Designing a minibinder against NEURL4

The target is human Neuralized-like protein 4 (NEURL4).

Target sequence: TLEFLENHGKNILLSNGNRTATRVASYNQGIVVINQPLVPQLLVQVRIDFLNRQWTSSLVLGVITCAPERLNFPASACALKRAAWLLRGRGVFHNGLKICEKFGPNLDTCPEGTILGLRLDSSGGLHLHVNGVDQGVAVPDVPQPCHALVDLYGQCEQVTIVNP

Starting binder sequence: SKEEELFEYAEDFAKLALELLEKGDYEWAAEYYLLAAEYALEAGNPELAFEYARKAIELAKKSGNEELLKEAEELLEKIKEEL

In silico complex, binder last:
């Protein structure tokens, strides 16, 4: 069963059988990781439950390839300088550095109710899905094993894992 | 060397911060300048760290994110101890 790991950012409260993550303070310290690695037939989906528009930036979505159970998470995903590929706004980032200026829709504008999905294809390419629609390959060859990551940053205060 | 790697990371983060600033993304630009400052300080260059932290403070103010501003000001005070 897909759940968020108990190892998470300091401002996160897990609920709903560890399938719902809520950032309960500030704008950061909101990194959560899915408990199972991505495999080609697995689509990991989260629904944006609550947004607070007082901030201008929103969630970061991505993958990490290091073992997440005991990882010491930084305050924000942008500080992950090892083994991370992130989608933020329209950009794609690898280990803190931008590798693609524009991919897919702008995550900062996704409304409440948006369902965001991640999966690997058979070639190791990382795909983003938005409301069930495949946006294509964000990262062409992600090392495995990797885990899906969400940073409940800024606007994003709650997400819930949902079945495809 | 280790110090050279840390300095290169600081420069890379500062470059990304500038790109974000040019697009008007003050909140993330400030975040990247704070990372640049931390790496510059660890690399043994507190003068450069100070400059990056000052930029982060300015951008945090423009962003309206008071918690980020608090974090940036705290880092600047830490850097001053090494100047």
């Amino acid at each position: 069963t897909l759940e968020f790991l108990e190892n998470h950012g300091k401002n996160i409260l897990l609920s709903n059988g560890n399938r719902t993550a809520t950032r309960v303070a500030s704008y950061n310290q909101g990194i959560v990781v899915i408990n199972q690695p991505l495999v080609p037939q697995l689509l990991v989906q989260v629904r944006i439950d609550f947004l607070n528009r007082q901030w201008t930036s929103s969630l970061v979505l991505g993958v990490i390839t290091c073992a997440p159970e005991r990882l010491n998470f930084p305050a924000s995903a942008c500080a992950l300088k090892r083994a991370a590929w992130l989608l933020r706004g329209r950009g794609v980032f690898h280990n803190g550095l931008k590798i693609c200026e524009k991919f897919g829709p702008n995550l900062d504008t996704c409304p409440e109710g948006t369902i965001l999905g991640l999966r690997l294809d058979s070639s190791g390419g990382l795909h983003l899905h938005v409301n069930g629609v495949d946006q294509g390959v964000a990262v062409p060859d992600v090392p495995q094993p990797c885990h899906a990551l969400v940073d409940l940053y800024g606007q994003c205060e709650q997400v819930t894992i949902v079945n495809p | 060397s280790k110090e050279e790697e840390l300095f290169e990371y600081a420069e890379d983060f500062a470059k990304l911060a500038l790109e974000l600033l040019e697009k008007g993304d003050y909140e993330w630009a400030a975040e990247y300048y704070l990372l640049a400052a931390e790496y510059a300080l660890e690399a043994g260059n507190p003068e450069l760290a100070f400059e990056y932290a000052r930029k982060a403070i300015e951008l945090a103010k423009k962003s309206g994110n008071e918690e980020l501003l608090k974090e940036a000001e705290e880092l600047l005070e830490k850097i001053k101890e090494e100047l």

All structures and binding changes described here are computed predictions, not experimental observations.

What does L20S/L68W do to the starting binder? These leucines, in helices 1 and 4, have no assignable contacts, since the binder has no reliable placement on the target.

Result: Predicted binding is reduced. The candidate's placement is also uncertain, so contacts cannot explain the drop.

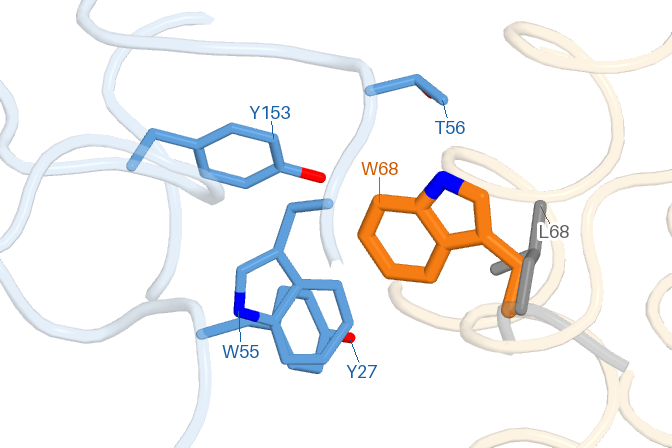
L68W near target Tyr27, Trp55 and Tyr153, with the old binder overlaid on the new pose, the old side chain gray, the new one orange and target residues blue. Here and below, any dashes link polar atoms that lie close in one sampled model; the discussion ignores those that don't recur across predictions.

What about L20M/E27M, which puts methionines in helices 1 and 2?

Result: Predicted binding is essentially unchanged, and the binder still has no settled site. The starting design remains the parent sequence.

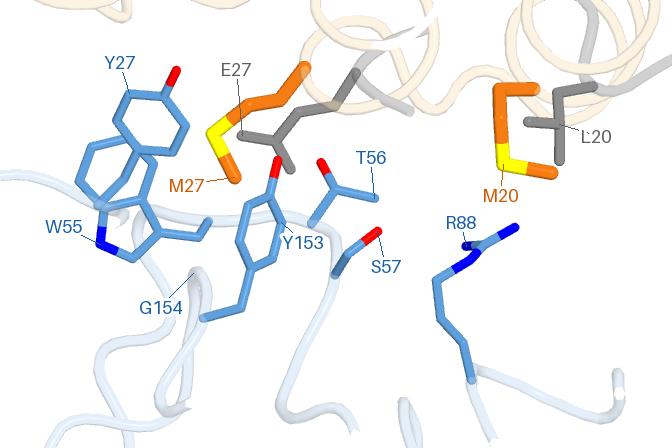
L20M/E27M with target Tyr27, Trp55, Ser57 and Arg88.

How does W28L/E31Y fare, removing one aromatic ring from helix 2 and adding another a turn later?

Result: The pair reduces predicted binding, with no dependable pose to show why.

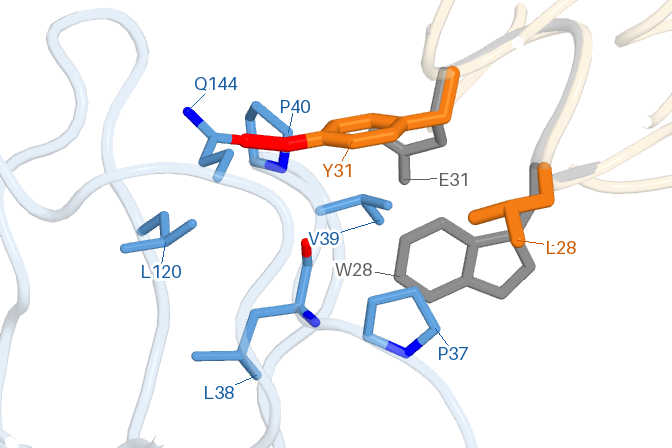
W28L/E31Y near target Pro37, Leu38 and Val39, with the old binder overlaid on the new pose.

What follows from E27L/K70E, which removes a charge in helix 2 and reverses one in helix 4?

Result: Predicted binding is reduced, and the docking remains too uncertain to interpret.

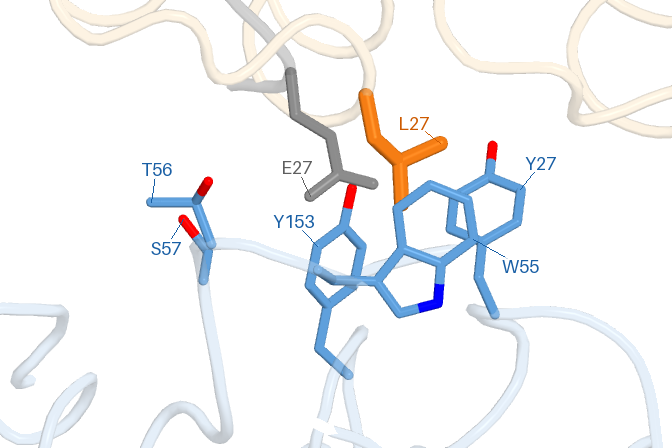
E27L with target Tyr27, Trp55 and Tyr153.

What happens when the starting binder takes D12E/E27M/W28Y, lengthening an acid in helix 1 and changing two neighbors in helix 2?

Result: Predicted binding is improved, and this becomes the parent sequence. A defined pose appears, with binder Met27 against target Tyr27, Trp55 and Tyr153, and binder Tyr28 against target Ser57, Cys78, Arg88 and Tyr153. Binder Glu12 only grazes target Leu97. Since E27M brought no gain alongside L20M, Tyr28 may be important, although no candidate isolates it.

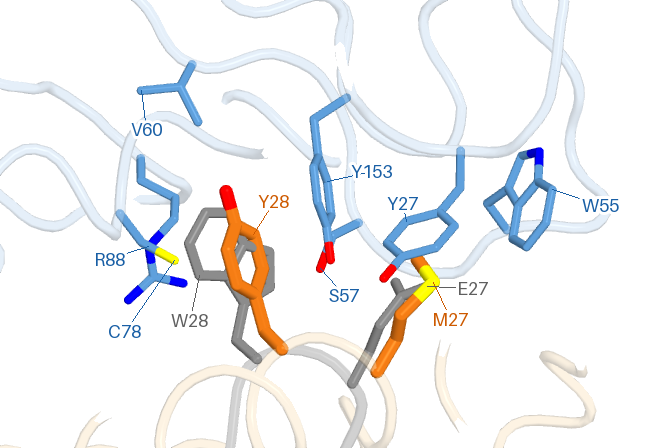
E27M/W28Y with target Tyr27, Trp55, Cys78, Arg88 and Tyr153.

What does Y9E/L68F do, given that binder Tyr9 in helix 1 rests on target Leu97, and binder Leu68 on target Tyr27?

Result: Predicted binding is reduced. Binder Glu9 still meets target Leu97, but Phe68 finds no lasting contact and binder Met27 leaves target Trp55. Poorer packing on the target's aromatic residues may be responsible.

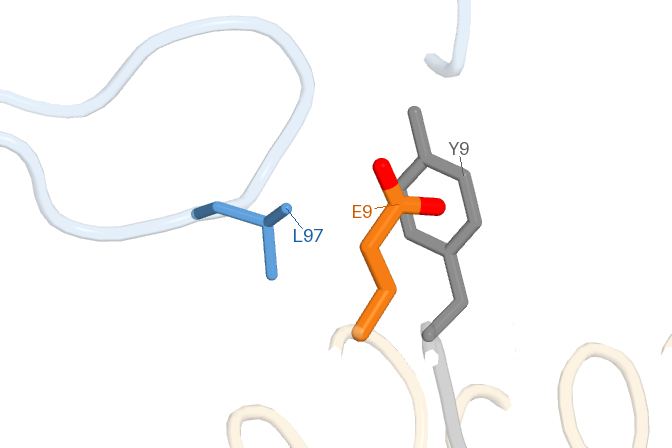
Y9E beside target Leu97.

And L68Q alone, which replaces the leucine lying against target Tyr27 with a polar amide?

Result: This reduces predicted binding, and the pose becomes uncertain. Leucine's size and nonpolar surface may both matter here, as candidates with larger rings also lose ground.

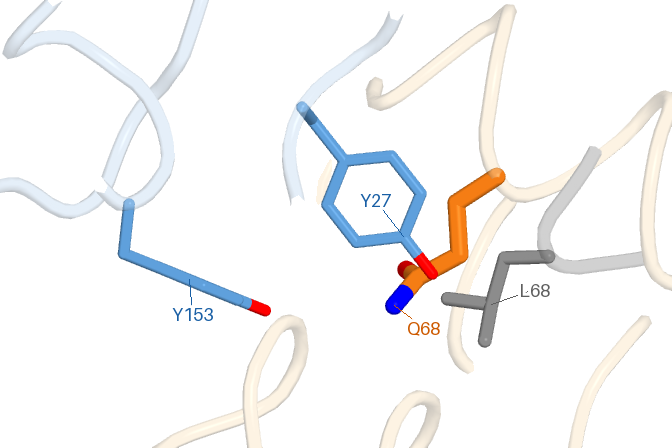
L68Q with target Tyr27 and Tyr153.

How does F13Y/M27L compare? Binder Phe13 in helix 1 contacts target Gly96 and Leu97, while Met27 contacts target Tyr27, Trp55 and Tyr153.

Result: Predicted binding is greatly improved, and both mutations are kept. Binder Tyr13 sits on target Gly96, and Leu27 on target Tyr27 and Trp55. Binder Asp25 gains a hydrogen bond to the target's Ser57 backbone, binder Tyr32 gains one to target Arg88, and binder Glu31 settles against target Tyr27. Leucine, less flexible than methionine, may seat helix 2 better, but the two mutations' effects cannot be separated.

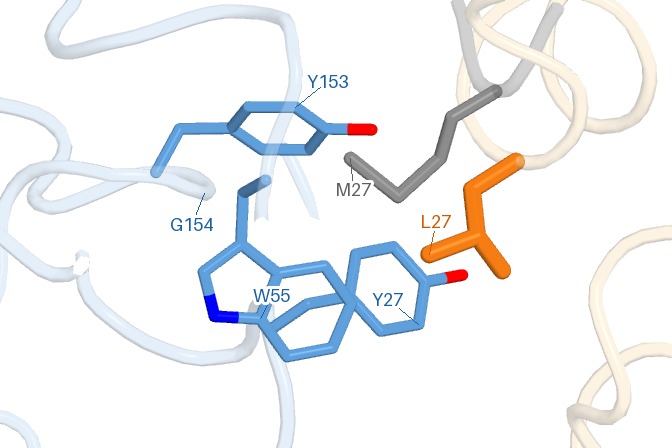
M27L with target Tyr27, Trp55 and Tyr153.

What comes of G24T/D25S/E31N/E38A? In the binder's loop, Gly24 brushes target Thr56, while Asp25 rests on it and hydrogen-bonds to target Ser57. In helix 2, Glu31 contacts target Tyr27 and hydrogen-bonds to target Ser76 and Tyr153, and Glu38 just reaches target Lys81.

Result: Predicted binding is greatly reduced, and no reliable pose remains. Disrupting the hydrogen bonds of Asp25 and Glu31 is a plausible cause, as is losing the loop's flexible glycine.

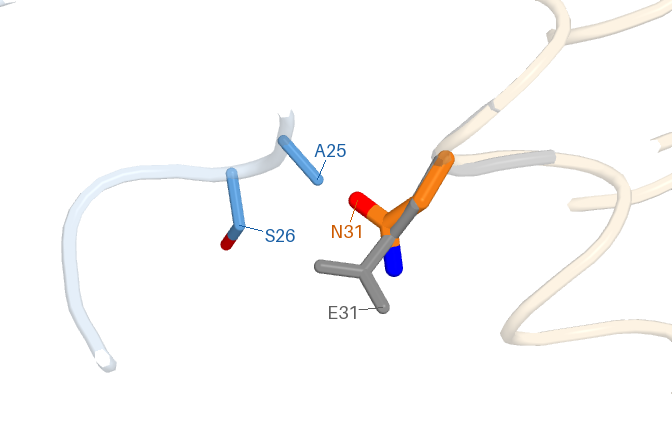
E31N near target Ala25 and Ser26, with the old binder overlaid on the new pose.

What does L27S do, putting a small polar side chain where leucine meets target Tyr27 and Trp55?

Result: This single mutation greatly reduces predicted binding. Serine only skims target Tyr153. Binder Leu16 loses target Phe93, Asp25 loses its bond to the target's Ser57 backbone, and Tyr28 loses target Cys78. New hydrogen bonds to target Asn95 do not compensate. In this pose, the aromatic patch appears to need a hydrophobic partner.

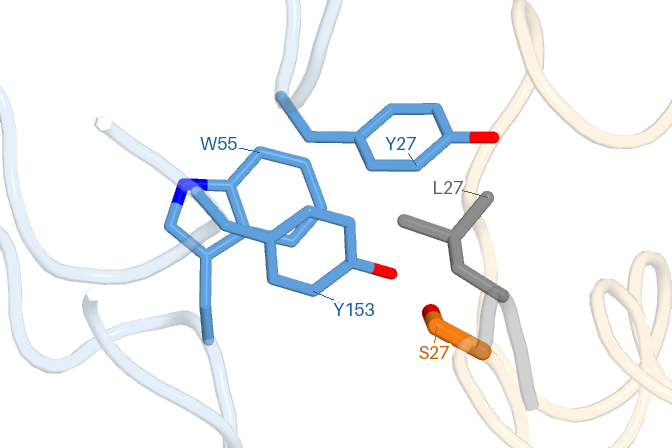
L27S with target Tyr27, Trp55 and Tyr153.

What is the effect of E5D/E8K/Y9E/Y39D/K70E? Binder Tyr9 lies on target Leu97 and Tyr39, in helix 2, on target Lys81. The other three positions make no persistent target contact.

Result: With predicted binding improved, this candidate becomes the parent sequence. Binder Glu9 and Asp39 both form salt bridges with target Lys81, and binder Tyr13 gains contact with that lysine and target Leu97. The other three stay out of contact. Charge pairing likely helps, though Y9E formed no such bridge alongside L68F, so its value may depend on its companions.

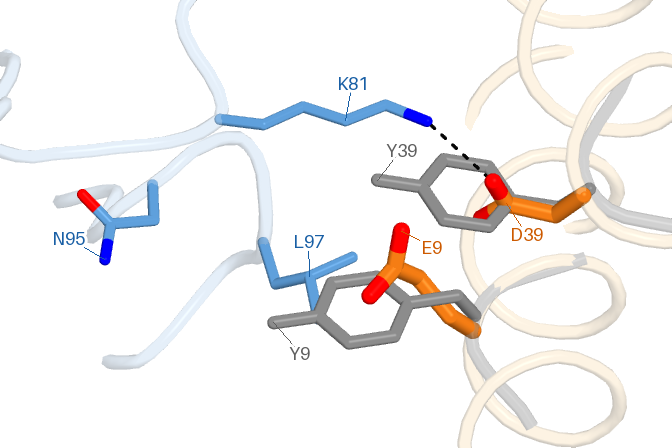
Y9E/Y39D with target Lys81, Asn95 and Leu97.

What about E12Y, where the binder's glutamate lightly touches target Leu97?

Result: Predicted binding is reduced. The tyrosine lies on Leu97 and hydrogen-bonds to the target backbone at Gly96 and Lys98. However, binder Glu9 and Tyr13 lose Leu97, and binder Leu16 loses target Phe93. The ring seems to gain its contacts by displacing more useful ones along helix 1.

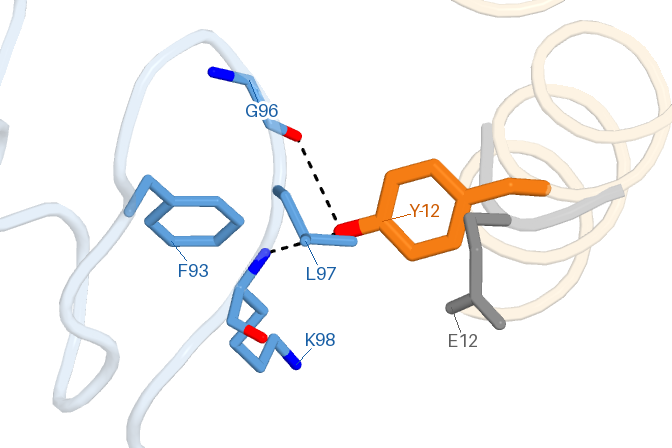
E12Y with target Phe93, Gly96, Leu97 and Lys98.

How does Y13F/K23Q/L68F fare? Binder Tyr13 contacts target Lys81, Gly96 and Leu97. Lys23, in helix 1, rests on target Thr56 and forms a salt bridge with target Asp108, while Leu68 grazes target Tyr27.

Result: Predicted binding is probably reduced, so the parent sequence stays. Both phenylalanines keep their predecessors' contacts, but Gln23 loses the salt bridge and most of its contact with Thr56, which could explain a decline.

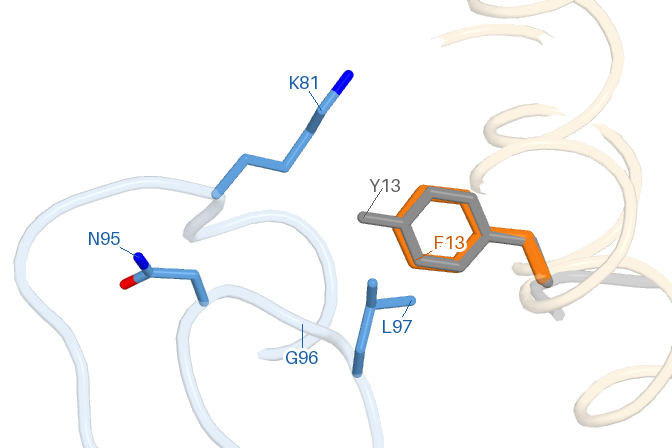
Y13F with target Lys81, Gly96 and Leu97.

What does L20W/Y28E do? Binder Leu20 brushes target Ser57 and Arg88. Tyr28 sits among target Ser57, Cys78, Arg88 and Tyr153, with its backbone hydrogen-bonded to Tyr153.

Result: Predicted binding is sharply reduced, and the binder's placement becomes unreliable. Glutamate probably cannot replace the ring's packing, and tryptophan may crowd the same site. Either could be responsible.

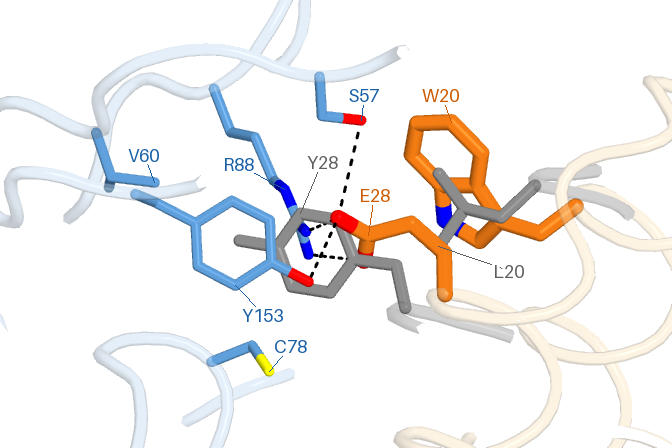
L20W/Y28E with target Ser57, Cys78, Arg88 and Tyr153.

The best design overall carries E5D/E8K/Y9E/D12E/F13Y/E27L/W28Y/Y39D/K70E. Its predicted binding is greatly improved over the start, and its interface is modelled with confidence.

Final binder sequence: SKEEDLFKEAEEYAKLALELLEKGDYLYAAEYYLLAAEDALEAGNPELAFEYARKAIELAKKSGNEELLEEAEELLEKIKEEL

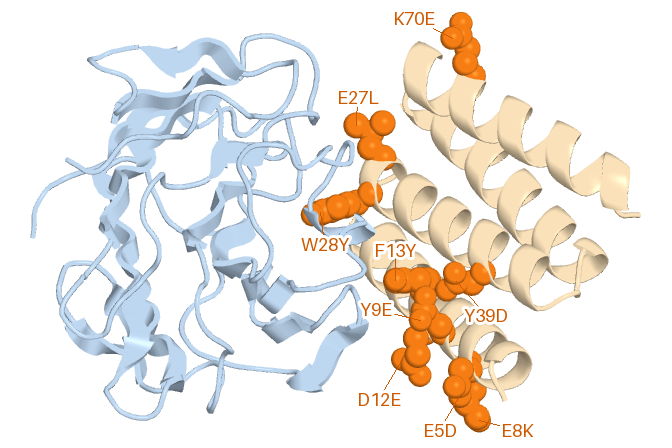
The final complex, with the target pale blue, the binder pale orange and side chains that differ from the start as orange spheres.

What does NEURL4 want from a binder? The predictions favor a hydrophobic center on helix 2, with leucine at 27 against target Tyr27 and Trp55, and tyrosine at 28 among target Ser57, Cys78, Arg88 and Tyr153. Leucine appears to need this setting, since E27L/K70E does not help the starting binder. Binder Tyr32 and Leu35 extend the packing around target Cys78, while Tyr13 and Leu16 on helix 1 cover target Leu97 and Phe93, respectively.

Around that center, the predictions favor complementary polar groups: binder Asp25 hydrogen-bonding to target Ser57, and Glu31 to target Tyr27, Asn28 and Ser76. Acids at binder positions 9 and 39 pair with target Lys81, and lysine at 23 with target Asp108. Binder Glu19 and Glu67 bridge to target Lys98 and Lys10, though neither is varied.

The predictions disfavor a small polar residue at binder position 27, tyrosine at 12 and glutamine at 68. Combined mutations also argue, less directly, against an acid at 28, large rings at 20 or 68, and removing the charges at 23, 25 and 31.